# Designing a minibinder for nucleoside-triphosphatase DSO09_01270

The target is nucleoside-triphosphatase DSO09_01270 from Candidatus Verstraetearchaeota.

Target sequence: MKNMKKAFITGRPGIGKSTVLKEVVNVLKNKGWKIGGIICPEIRRNGIRIGFNIIDILSNTSGILASIDSYNGPRIGRYYVNINNIEKIAIPAIKKSLEEAHLTVIDEIGPMELLSEKFYNLIKEILSIDKPILCVIHKSLVKEFSLKFPNIPIFEVTEGNRSFISNKILDYLLR

Starting binder: DREEEEAEEAEFTEALKKLKAGELTEEEFLELFASLSLLRARVFFYSFTEGLDDESYEFYIDFWQKFSAAREQ

The two are predicted to dock like this:
Amino acid sequence: MKNMKKAFITGRPGIGKSTVLKEVVNVLKNKGWKIGGIICPEIRRNGIRIGFNIIDILSNTSGILASIDSYNGPRIGRYYVNINNIEKIAIPAIKKSLEEAHLTVIDEIGPMELLSEKFYNLIKEILSIDKPILCVIHKSLVKEFSLKFPNIPIFEVTEGNRSFISNKILDYLLR
Amino acid sequence: DREEEEAEEAEFTEALKKLKAGELTEEEFLELFASLSLLRARVFFYSFTEGLDDESYEFYIDFWQKFSAAREQ
Repeated sequence: MKNMKKAFITGRPGIGKSTVLKEVVNVLKNKGWKIGGIICPEIRRNGIRIGFNIIDILSNTSGILASIDSYNGPRIGRYYVNINNIEKIAIPAIKKSLEEAHLTVIDEIGPMELLSEKFYNLIKEILSIDKPILCVIHKSLVKEFSLKFPNIPIFEVTEGNRSFISNKILDYLLR
Repeated sequence: DREEEEAEEAEFTEALKKLKAGELTEEEFLELFASLSLLRARVFFYSFTEGLDDESYEFYIDFWQKFSAAREQ
């Protein structure tokens, strides 16, 4: 089934955005959809978040997005961001997914990823093509993205809708 | 370069604190940082809001959305 729809998922940190995304993705996988793109899971040491990875969903290739350890790169909060890994892992993963998968997932587009101009330019480019794309976006980007992409709905995860918002996203994507 | 960026970040974060405290208006904040790039402002904002309690986070996110929308014009 070809579906040209795009959607944004957003919400405050810790509200369960990645869980909602996984719920949507699991239903689509059970319907035979091939899922590609990137996820950026936390790296923890003794229960303390020390950074984030970038993982190519299709290949499982991975690298550090950001960490508290010193790298030669810009700093956001206590994290040093690895722009090279954004550009050599995330960008190719997204491009490959657009060629090979039924749905491209990007979890998350946030201030760290947007330190790469190449990544930001890719995001703007791919949101205009006729391919199904589901992005988790950092809440600080909601106004900017709603102005730039007014025809892409934004689904905000809240405590009040957490139990049913994945069904709303699926209803949208599948109709 | 870093010393200048750290000074800009300190000014930005101090102004954010004044905003929540009611010691600076939203309009005054916009004027103070009119020349600061949106990218740099986003970096400073994200760094500042990391680890804030829920109430403070909601306040600053609401303001940021107004700030970023104003800068898109």

All structures and binding outcomes here are computed, not measured.

## Arg42Lys + Tyr46Asp + Glu72Met

This candidate seems, in prediction, to diminish affinity, so the starting design remains the running best. In that design, Arg42 forms a salt bridge with target Glu144, Glu72 forms one with target Lys148, and Tyr46 rests against target Ile76, Pro111 and His138. The candidate has no reliable pose, but a short, charged aspartate plausibly suits that largely nonpolar patch poorly.

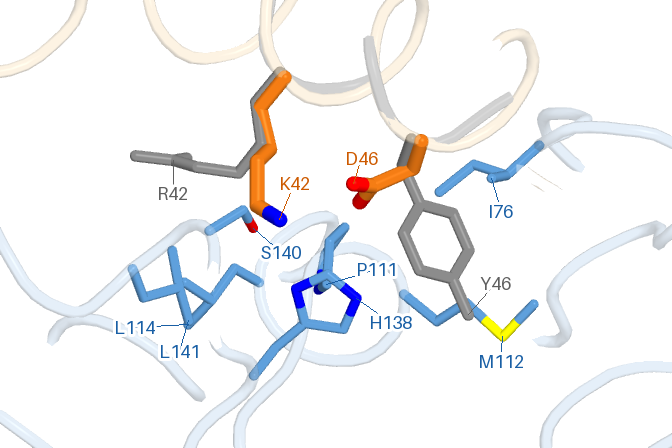
Arg42Lys and Tyr46Asp laid onto the earlier pose near target Ile76, Pro111 and Leu141, with old side chains gray, new ones orange and target residues blue. Here and below, any dashes link polar atoms that lie close in one sampled model; the text counts only contacts that most of the models share.

## Tyr46Met

In the Tyr46Met variant, predicted binding is about as strong as in the running best, which stays. The pose is uncertain, but methionine's flexible, nonpolar chain may cover the same patch as tyrosine. An aromatic ring appears dispensable here.

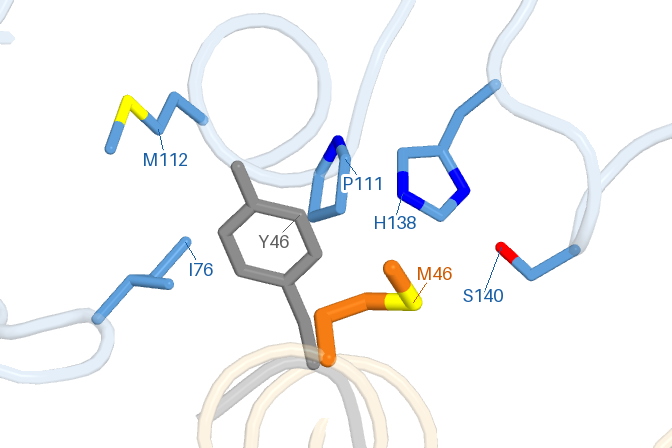
Tyr46Met beside target Ile76, Pro111 and His138.

## Arg42Tyr + Tyr46Trp + Glu72Arg

For predicted binding, this combination is neutral, and it is not kept. Tyr42 trades the salt bridge with target Glu144 for a hydrogen bond to the backbone of target Pro111. Trp46 keeps tyrosine's partners and also reaches target Ser140, while Arg72 finds no lasting partner. With further contacts shifting elsewhere, gains and losses may cancel.

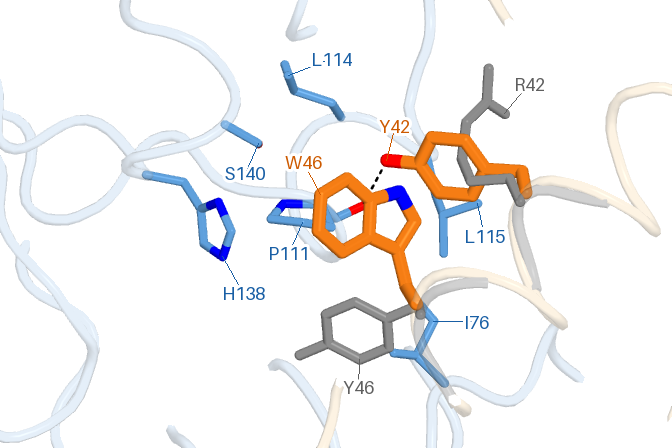
Arg42Tyr and Tyr46Trp near target Pro111, Leu115 and Ser140, with the old binder laid onto the new pose.

## Ser47His

The computed verdict on Ser47His is a setback. Binder Ser47, on helix 3, hydrogen-bonds to the backbone of Gly77 in a target loop. Histidine cannot be placed with confidence, but its ring is probably too bulky for such a close approach. Serine stays.

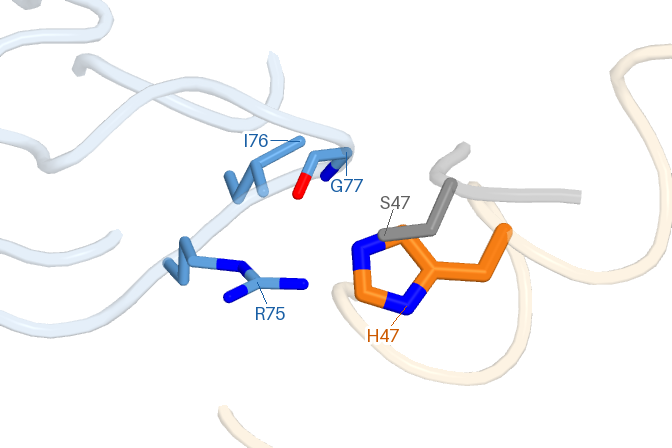
Ser47His beside target Arg75, Ile76 and Gly77.

## Arg42Tyr + Glu50Lys + Gln65Asn

These edits are predicted to make a poorer binder and are dropped. Glu50, in a binder loop, pairs with target Arg49, so lysine would replace attraction with repulsion. Asparagine may also fall short of target Lys143, which Gln65 touches. Tyr42 was tolerated in another combination, which casts suspicion on the other two edits, though no dependable pose supports this.

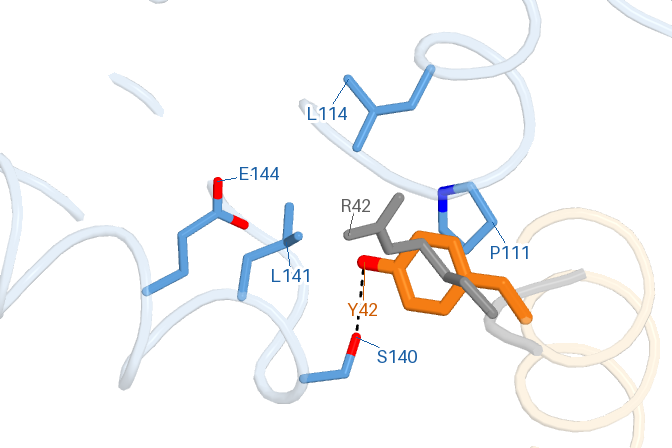
Arg42Tyr near target Pro111, Leu141 and Glu144.

## Phe45Tyr + Glu50Ala

This pair seems to lower modelled affinity and is set aside. Binder Phe45 only grazes target Ser140, whereas Glu50 pairs with target Arg49 and leans on target Tyr79. Losing the glutamate's charge is a likely cost, although the pose is unresolved and the added hydroxyl could matter too.

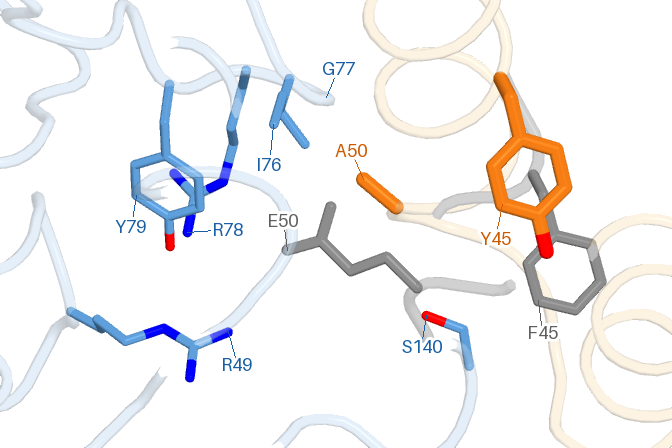
Phe45Tyr and Glu50Ala with target Arg49, Tyr79 and Ser140.

## Val43Ala + Tyr46Met

This variant is expected to hold the target about as well as the running best, which is retained. Ala43 still touches target Ile76 but loses valine's contact with target Leu115. Met46 meets target Ile76, Pro111 and His138 just as tyrosine does, supporting the idea that nonpolar bulk is what this site needs.

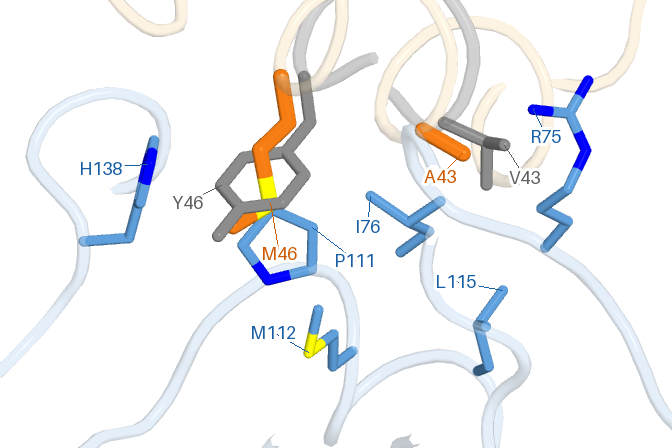
Val43Ala and Tyr46Met near target Ile76, Pro111, Leu115 and His138.

## Arg2Gly + Glu50Met + Ala69Asp

For predicted binding, these edits are detrimental, and none is kept. Binder Arg2 and Ala69 merely brush the target, while Met50 cannot reproduce the salt bridge with target Arg49. The pose is uncertain, but a pattern emerges: each candidate that removes the acid at position 50 falls behind, albeit alongside other edits.

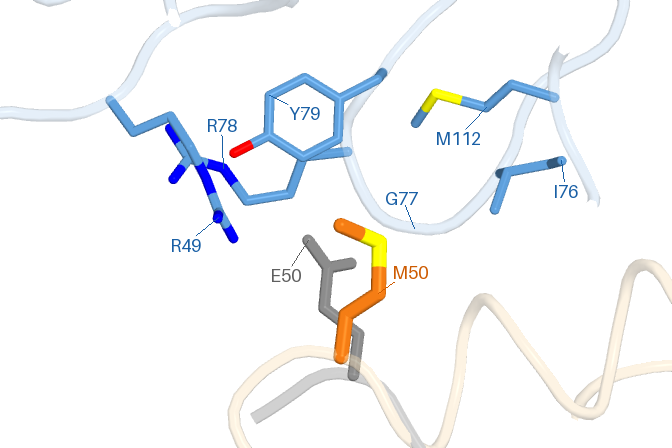
Glu50Met near target Arg49, Arg78 and Tyr79.

## Tyr57Phe + Glu58Asp

In the calculation this pair is a neutral change, so the running best stands. On binder helix 4, Tyr57 lies against target Arg12 and Pro13, and Glu58 pairs with target Lys139. The new contacts are unclear, but keeping a ring and a negative charge may be enough.

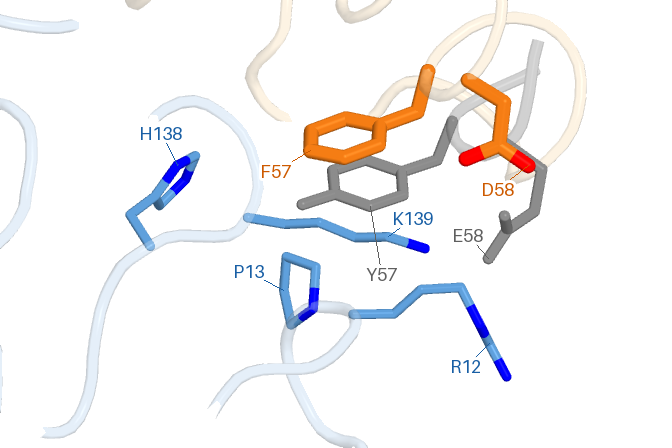
Tyr57Phe and Glu58Asp near target Arg12, Pro13 and Lys139.

## Leu39Lys

Leu39Lys is predicted to make a better binder and becomes the running best. Like leucine, lysine lies against target Leu115, presumably through the nonpolar part of its chain. Elsewhere, binder Tyr46 gains contact with target Met112, while binder Glu9 loses target Arg75 and Glu50 loses target Tyr79. These shifts do not clearly explain the gain.

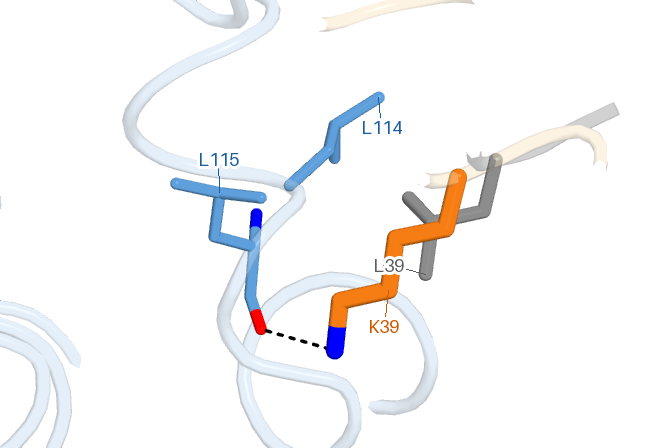
Leu39Lys beside target Leu114 and Leu115.

## Arg42Gln + Asp54Glu

These edits appear to weaken computed affinity and are discarded. Glutamine lacks the charge with which Arg42 engages target Glu144. Glutamate keeps the charge of Asp54, but its extra length may disturb the pairing with target Arg12. Without a trustworthy pose, either could be responsible.

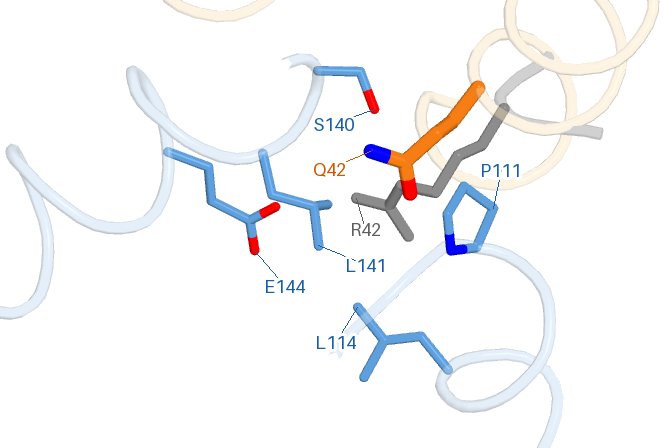
Arg42Gln near target Pro111, Leu141 and Glu144.

## Lys39Phe + Glu58Trp + Glu72Arg

In this variant, predicted binding is far weaker than in the running best, which stays. The edits undo the favorable Lys39, remove the acid facing target Lys139 and reverse the charge beside target Glu144. No convincing pose emerges. Since Arg72 was tolerated in an earlier combination, the two bulky aromatics are the likelier culprits.

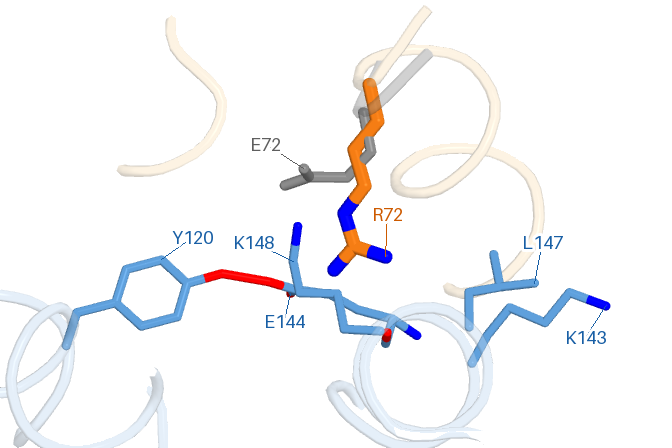
Glu72Arg laid onto the earlier pose near target Glu144, Leu147 and Lys148.

## Glu6Gln + Tyr46Glu + Glu58Leu

This combination is strongly detrimental to predicted binding and is rejected. Binder Glu6 hardly meets the target, so the other edits probably matter more. Glu46 would bring charge to the patch around target Ile76, Pro111 and Met112, and Leu58 cannot form a salt bridge with target Lys139. The pose is too uncertain to separate them.

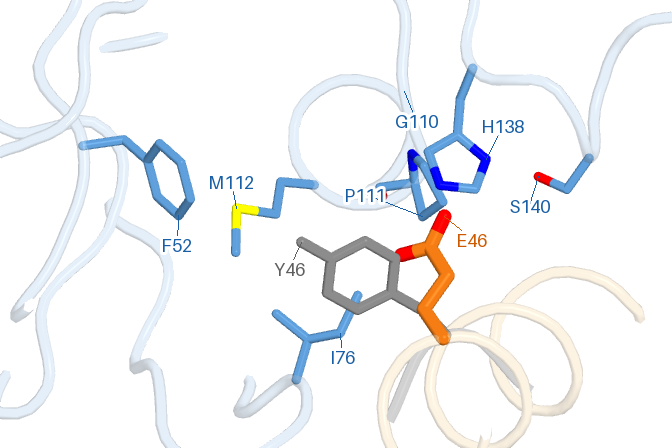
Tyr46Glu laid onto the earlier pose among target Ile76, Pro111, Met112 and His138.

## Glu58Asp + Ser68Val

The computed result is a large improvement, and both edits join the running best. The shorter acid at position 58 switches its salt bridge from target Lys139 to Arg12. Ser68 had no stable partner, but valine settles against target Lys143 and Glu144, whose side chains offer nonpolar stems. Asp58 earlier belonged to a neutral pair, which hints at a role for valine, but neither edit is tested alone.

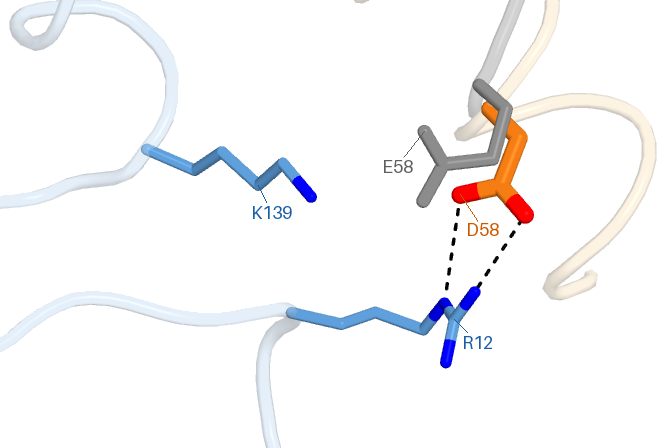
Glu58Asp with target Arg12 and Lys139.

## Tyr46Thr + Asp54Tyr + Tyr57Val

These edits are predicted to leave a much poorer binder and are not carried forward. Threonine is probably too small to span the patch from target Ile76 to His138. Meanwhile, Tyr54 gives up a salt bridge with target Arg12, and Val57 removes the ring that lies on target Arg12 and Pro13. The pose is unreliable, but both sites plausibly suffer.

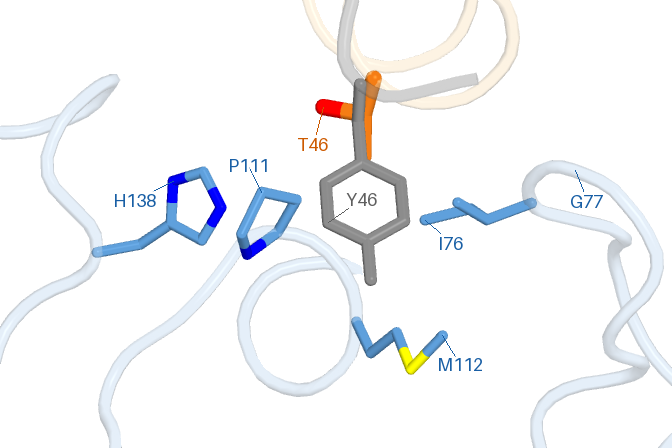
Tyr46Thr near target Ile76, Pro111 and His138.

## Ser35Gly + Arg71Leu + Glu72Leu

This candidate seems to enhance predicted affinity, and all three edits are kept. Binder positions 35 and 71 make no persistent target contact before or after. Position 72 gives up target Leu147 and a salt bridge with Lys148, and its leucine rests on target Glu144, where an uncharged side chain avoids repulsion. Binder Glu50 also gains a salt bridge with target Arg78, and Arg42 shifts from target Pro111 to Leu114. No single edit can take the credit.

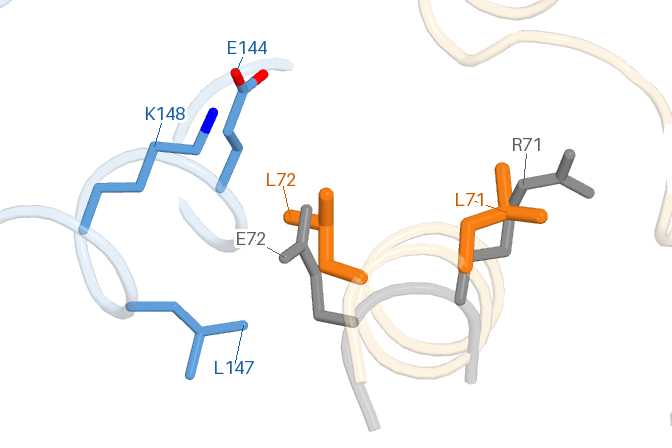
Arg71Leu and Glu72Leu with target Glu144, Leu147 and Lys148.

## The overall best

The best design carries Ser35Gly + Leu39Lys + Glu58Asp + Ser68Val + Arg71Leu + Glu72Leu. It is predicted to bind far better than the start, and its interface is modelled with confidence.

Final binder: DREEEEAEEAEFTEALKKLKAGELTEEEFLELFAGLSLKRARVFFYSFTEGLDDESYDFYIDFWQKFVAALLQ

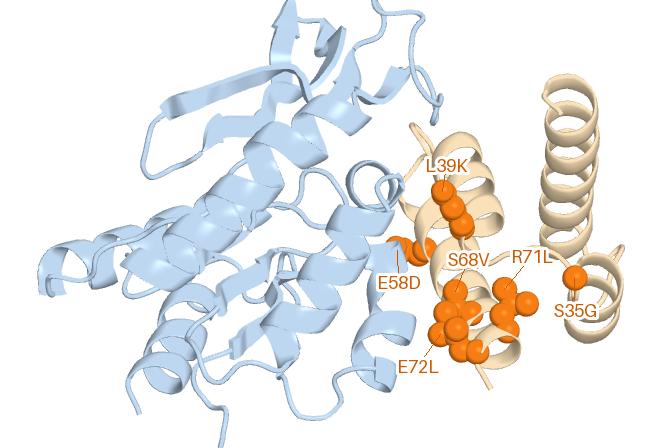
The final complex, with the target pale blue, the binder pale orange and side chains that differ from the start as orange spheres.

## What the target wants

On binder helix 3, the predictions favor a large, uncharged side chain at 46, covering target Ile76, Pro111, Met112 and His138. Tyrosine and methionine both serve, and tryptophan is tolerated in combination. Position 43 accepts valine or alanine, and 47 prefers serine to histidine against the backbone of target Gly77.

The favored charges complement the target's. In the final model, binder Lys39 reaches target Glu117 and Arg42 pairs with target Glu144. Binder Glu50 engages target Arg49 and Arg78, while Asp54 and Asp58 share target Arg12.

Along helix 4, the predictions favor a ring at 57 against target Arg12 and Pro13. Binder Ile61, Trp64 and Gln65 line the target helix from Lys139 to Lys143, though the first two are never varied. Nonpolar Val68 and Leu72 extend that contact to target Glu144.

The predictions argue against acidic or small residues at 46, bulk at 47, and losing the acids at 50, 54 or 58. Apart from position 47, these warnings come from combined edits, so they are trends rather than isolated effects.